# Side-chain swaps in a minibinder for a DUF1566 protein

The target is a DUF1566 domain-containing protein from Pseudoalteromonas. Its site consists mostly of loops, with hydrophobic residues set among charged ones. The binder is a 71-residue minibinder. Every structure and change in binding here is predicted, not measured.

Target sequence: MKKRLIYTAITAIALLALNEQMQNQPQPKPDVRFTKMAKSGESLKPWQGPWHCVFDRQLGLYWEVKQEDESIHQADWTYSWFDGSKGQANLGDCYFKKDRCDTQDLIQATNQEQLCGQAAWRLPTSMELNALYRPQDRAHRPLLSEDYFPRLKDGDYWTADADVSLTGFFKRLGKGAFAFNPYDWQLRELPYRNAAFVILVADAQTPTTSMQTNFTPANSVSLEQSQIKSKALALSTKN

Starting binder: MTPEEARERARRLLRELRERGEREGYRAESFMPSDDLRNYYFFARDRDGRMYWYDEEEDEFKLLSDDVEFP

Each round alters the parent, meaning the best design so far.

## Round 1: position 43

Problem: Is swapping the binder's phenylalanine 43 to histidine going to make binding worse?

Solution: No, predicted binding is far better. On the first strand, Phe43 packs against the target's Phe169 and Phe170, whereas histidine hydrogen-bonds to target Asn194. A smaller, polar ring seems to suit this spot. The variant becomes the parent.

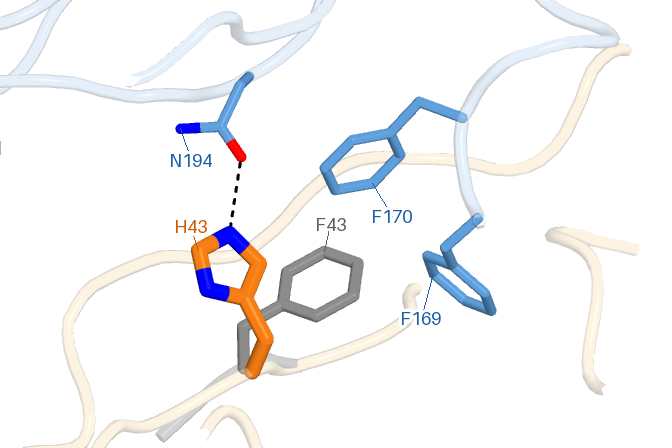
Phenylalanine 43 to histidine near Phe169, Phe170 and Asn194, with the old side chain gray, the new one orange and target residues blue. In every panel, a dashed line is a polar contact in that particular model; a bond that most other predictions lack is treated as absent in the text.

## Round 2: position 45

Problem: Should I worry that arginine 45 to tyrosine might wreck binding?

Solution: No, it is predicted to enhance it. On the same strand, Arg45 forms a salt bridge with target Asp156 but lies against the like-charged Arg188. Tyrosine packs on both and hydrogen-bonds to Asp156, plausibly easing repulsion. His43 loses its bond to Asn194, but the swap is kept.

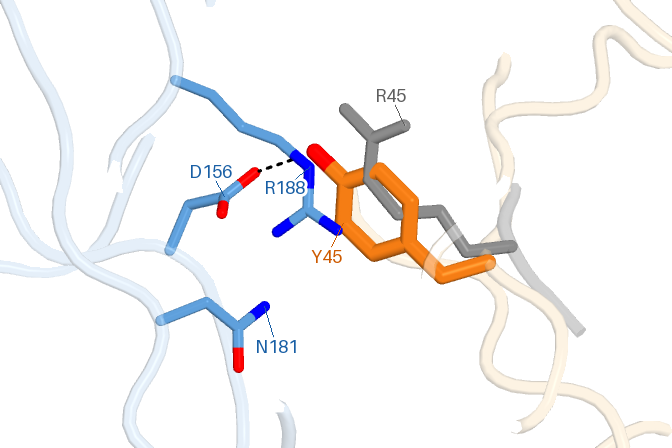
Arginine 45 to tyrosine, with target Asp156, Asn181 and Arg188.

## Round 3: position 31

Problem: Is the phenylalanine 31 to tryptophan variant predicted to bind more strongly?

Solution: No, it appears comparable. Either loop residue packs on target Asp93 and Ala195 and pairs backbones with Ala195. Tryptophan also touches Gly92 and hydrogen-bonds to the Leu91 backbone, without evident benefit. The parent stays.

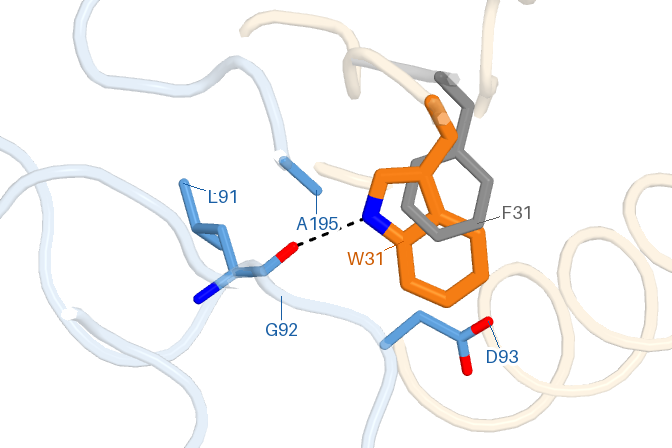
Phenylalanine 31 to tryptophan, with target Leu91, Gly92, Asp93 and Ala195.

## Round 4: positions 7 and 18

Problem: Does swapping arginine 7 to lysine together with arginine 18 to lysine weaken the interaction?

Solution: No, the modelled interaction tightens. On the first helix, Lys7 preserves the hydrogen bond to the target's Gly92 backbone, while Lys18 gives up arginine's faint touch on Thr78 and Phe197. Elsewhere, binder Gly25 and His43 gain hydrogen bonds to target Tyr183 and Asp156 respectively, and binder Glu29 escapes the like charge of Asp156. Neither swap can be credited alone, and both carry forward.

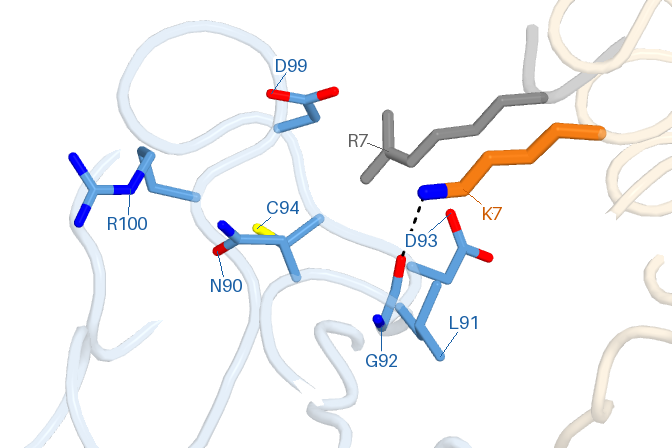
Arginine 7 to lysine, with the target stretch from Asn90 to Cys94.

## Round 5: position 45

Problem: How does tyrosine 45 to arginine affect the thermodynamic favourability of binding?

Solution: It is predicted to be about the same. Arginine replaces tyrosine's hydrogen bond with salt bridges to target Asp156 and Asp184, perhaps offsetting renewed repulsion from Arg188. Tyrosine's earlier advantage may therefore depend on its surroundings. Tyr45 stays.

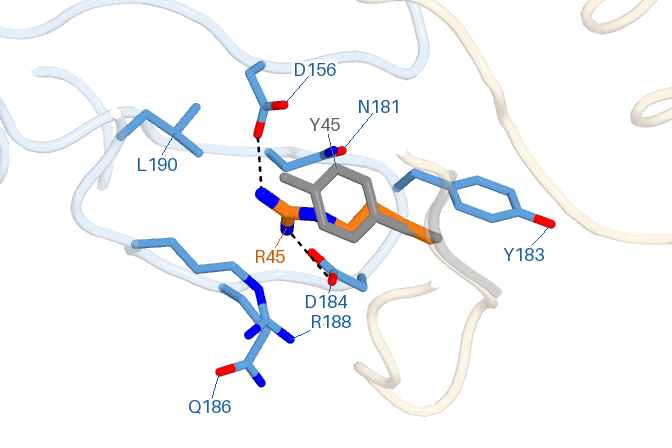
Tyrosine 45 to arginine, with target residues including Asp156, Asp184 and Arg188.

## Round 6: position 28

Problem: Is the alanine 28 to aspartate variant going to bind worse?

Solution: Yes, far worse in the prediction, which cannot place the binder reliably. Ala28 lies in a loop without a lasting target contact, so contacts do not explain this. The added charge may disturb the loop. The swap is dropped.

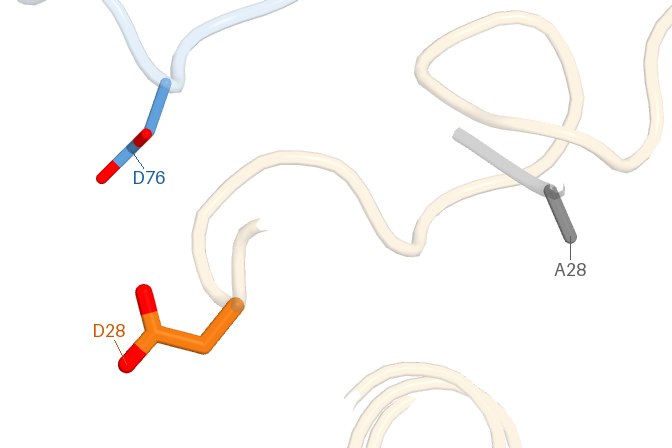
Alanine 28 to aspartate, laid onto the parent's pose, with target Asp76.

## Round 7: position 31

Problem: Should I worry about phenylalanine 31 to tryptophan in the current parent?

Solution: No, it seems to leave predicted binding alone. Tryptophan again adds contacts with target Leu91 and Gly92, but binder Lys7 loses its bond to Gly92 and Arg11 stops packing on Asp93. These changes may cancel out. Phe31 stays.

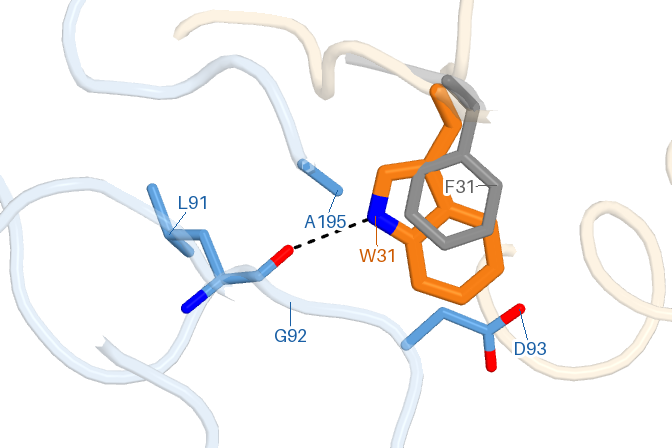
Phenylalanine 31 to tryptophan, with target Leu91, Gly92, Asp93 and Ala195.

## Round 8: position 35

Problem: Is the aspartate 35 to glutamine variant predicted to bind more strongly?

Solution: No, it appears comparable. In its loop, Asp35 forms salt bridges with target Arg172 and Arg193, while neutral glutamine only grazes Arg193. Binder Glu69 picks up a salt bridge to Arg172, which may compensate. The parent is unchanged.

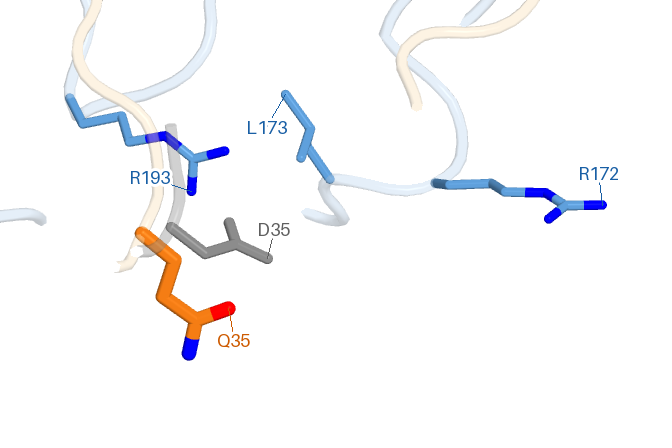
Aspartate 35 to glutamine, with target Arg172, Leu173 and Arg193.

## Round 9: position 67

Problem: Does aspartate 67 to glutamate weaken the interaction?

Solution: No, the computed interaction is essentially unaffected. Neither acid holds a contact with the target from this loop, so the extra length probably matters little. Asp67 stays.

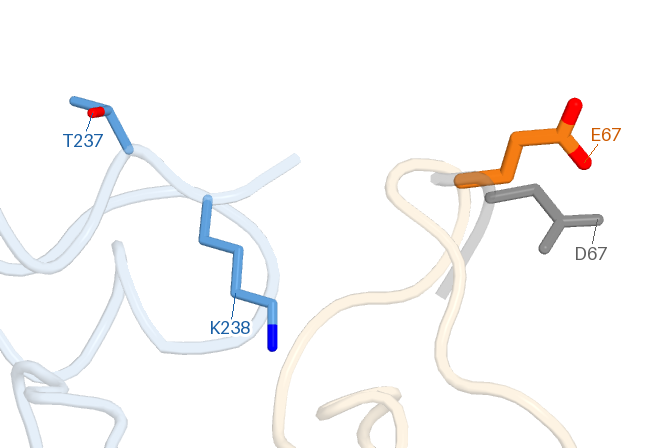
Aspartate 67 to glutamate, with target Thr237 and Lys238.

## Round 10: position 64

Problem: How does leucine 64 to tyrosine affect the favourability of binding?

Solution: It is predicted to go down. This loop leucine packs on target Phe169. Tyrosine keeps that contact, adds Gly168 and hydrogen-bonds to the Phe169 backbone. However, binder Trp53 leaves target Phe170, and Gly25 and His43 lose their bonds to Tyr183 and Asp156. The larger ring may shift the binder. Leu64 stays.

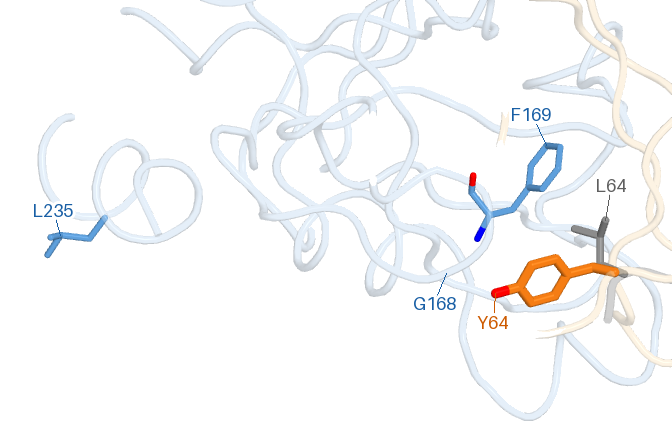
Leucine 64 to tyrosine, with target Gly168, Phe169 and Leu235.

## Round 11: position 32

Problem: Is the methionine 32 to isoleucine variant going to bind worse?

Solution: No, about equally in the model. Both loop residues nestle against target Phe170, Pro191, Arg193 and Asn194, suggesting that either hydrophobic shape fits. Binder His43 switches partners from Asp156 to Asn194. Met32 stays.

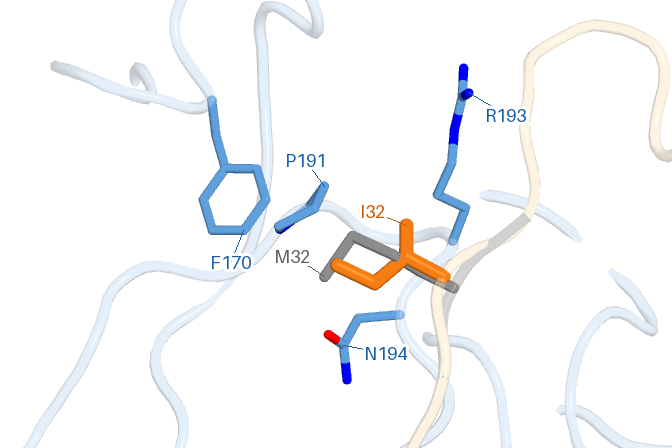
Methionine 32 to isoleucine, with target Phe170, Pro191, Arg193 and Asn194.

## Round 12: position 51

Problem: Should I worry that methionine 51 to leucine might wreck binding?

Solution: Yes, binding is predicted to worsen sharply. Both residues touch target Phe170 from the second strand, but with leucine, binder Gly25, Met32 and His43 lose contacts with Tyr183, Asn194 and Asp156 respectively. A branched side chain may fit less well than flexible methionine, unsettling the wider interface. Met51 stays.

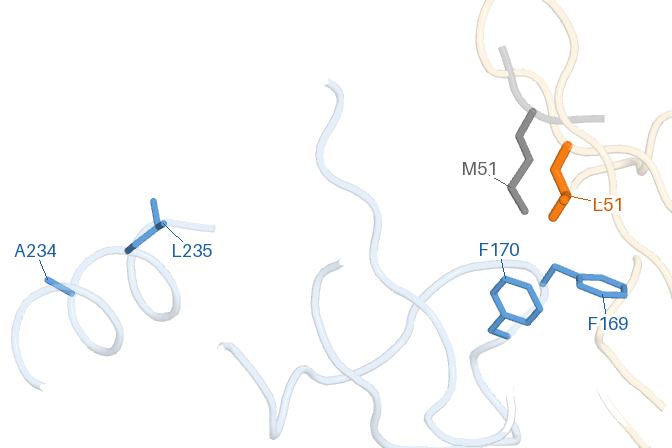
Methionine 51 to leucine, with target Phe169, Phe170, Ala234 and Leu235.

## Round 13: position 30

Problem: Is the serine 30 to lysine variant predicted to bind more strongly?

Solution: No, it appears to bind far more weakly. Ser30, in the loop, hydrogen-bonds to the target's Ala195 backbone. Lysine trades this for a salt bridge with Asp156 and packing on Asn194. Binder Gly25 and Arg27 both let go of target Tyr183, suggesting that the long side chain displaces the loop. The swap is dropped.

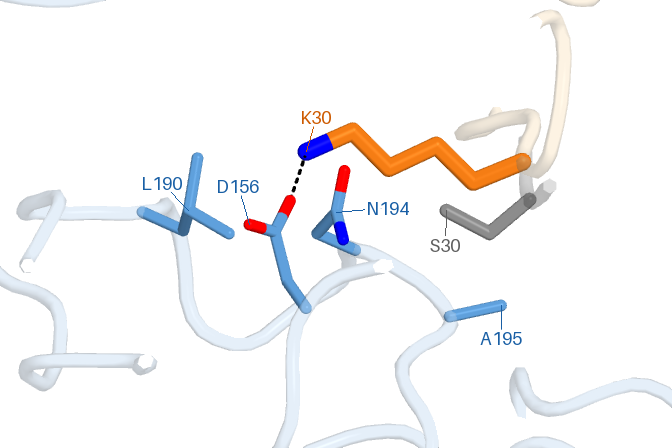
Serine 30 to lysine, with target Asp156, Leu190, Asn194 and Ala195.

## Round 14: positions 28 and 71

Problem: Does alanine 28 to aspartate, together with proline 71 to histidine, weaken the interaction?

Solution: Yes, the predicted interaction weakens greatly, and no reliable bound arrangement emerges. In the parent, Ala28 has no stable target contact, and the terminal Pro71 backbone hydrogen-bonds to target Arg172. Asp28 alone gives the same result, so the histidine's effect is unknown. Neither swap is kept.

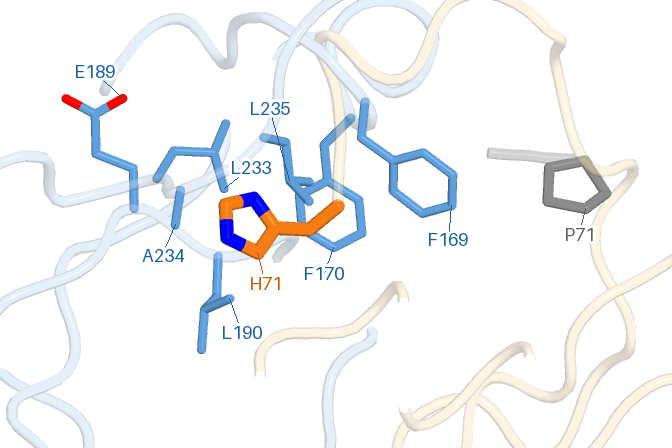
Proline 71 to histidine, laid onto the parent's pose, with target residues including Phe169 and Phe170.

## Round 15: position 30

Problem: How does serine 30 to proline affect the favourability of binding?

Solution: It is predicted to fall steeply, leaving the binder's placement uncertain. Proline lacks serine's hydroxyl and constrains the backbone. Since lysine also fares badly, a small residue able to hydrogen-bond to target Ala195 seems preferred. Ser30 stays.

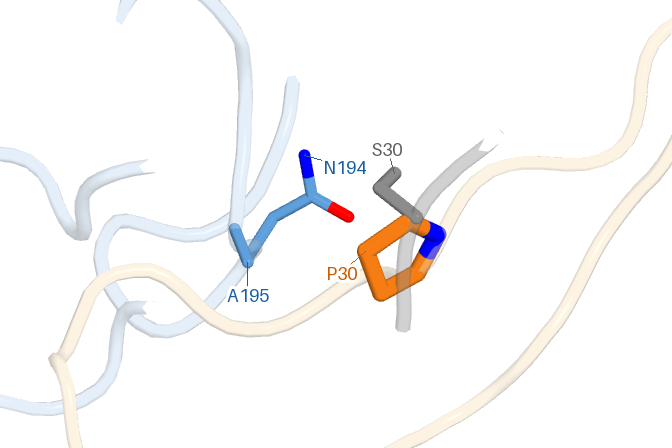
Serine 30 to proline, laid onto the parent's pose, with target Asn194 and Ala195.

## What this target wants

The best design comes from round 4 and carries Lys7, Lys18, His43 and Tyr45. It is predicted to bind far better than the start, with a confidently modelled interface.

Final binder: MTPEEAKERARRLLRELKERGEREGYRAESFMPSDDLRNYYFHAYDRDGRMYWYDEEEDEFKLLSDDVEFP

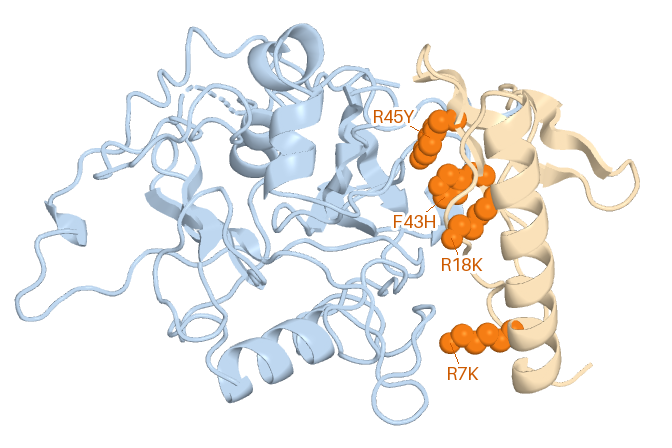
The final complex, with the target pale blue, the binder pale orange and the changed side chains as orange spheres.

The predictions favor hydrophobic cover for the target's Phe169 and Phe170, supplied by binder Met32, Met51, Trp53, Leu64, Val68 and Phe70. Shape seems to matter: isoleucine is tolerated at 32, but leucine at 51 and tyrosine at 64 are best avoided.

Near target Asp156 and Asn194, they favor polar histidine over phenylalanine at binder position 43, with tyrosine at 45, although arginine there ties in the later parent. Lysines at 7 and 18 are favored as a pair. Binder Arg11 and Asp35 complement target Asp93 and Arg172/Arg193, though glutamine can replace Asp35.

Along the target's Tyr183 and Ala195, they favor preserving the binder loop, with Gly25's backbone bond, serine at 30 and an aromatic ring at 31. Avoid aspartate at 28 and lysine or proline at 30. A new hydrogen bond or salt bridge does not appear to pay when the surrounding contacts are lost.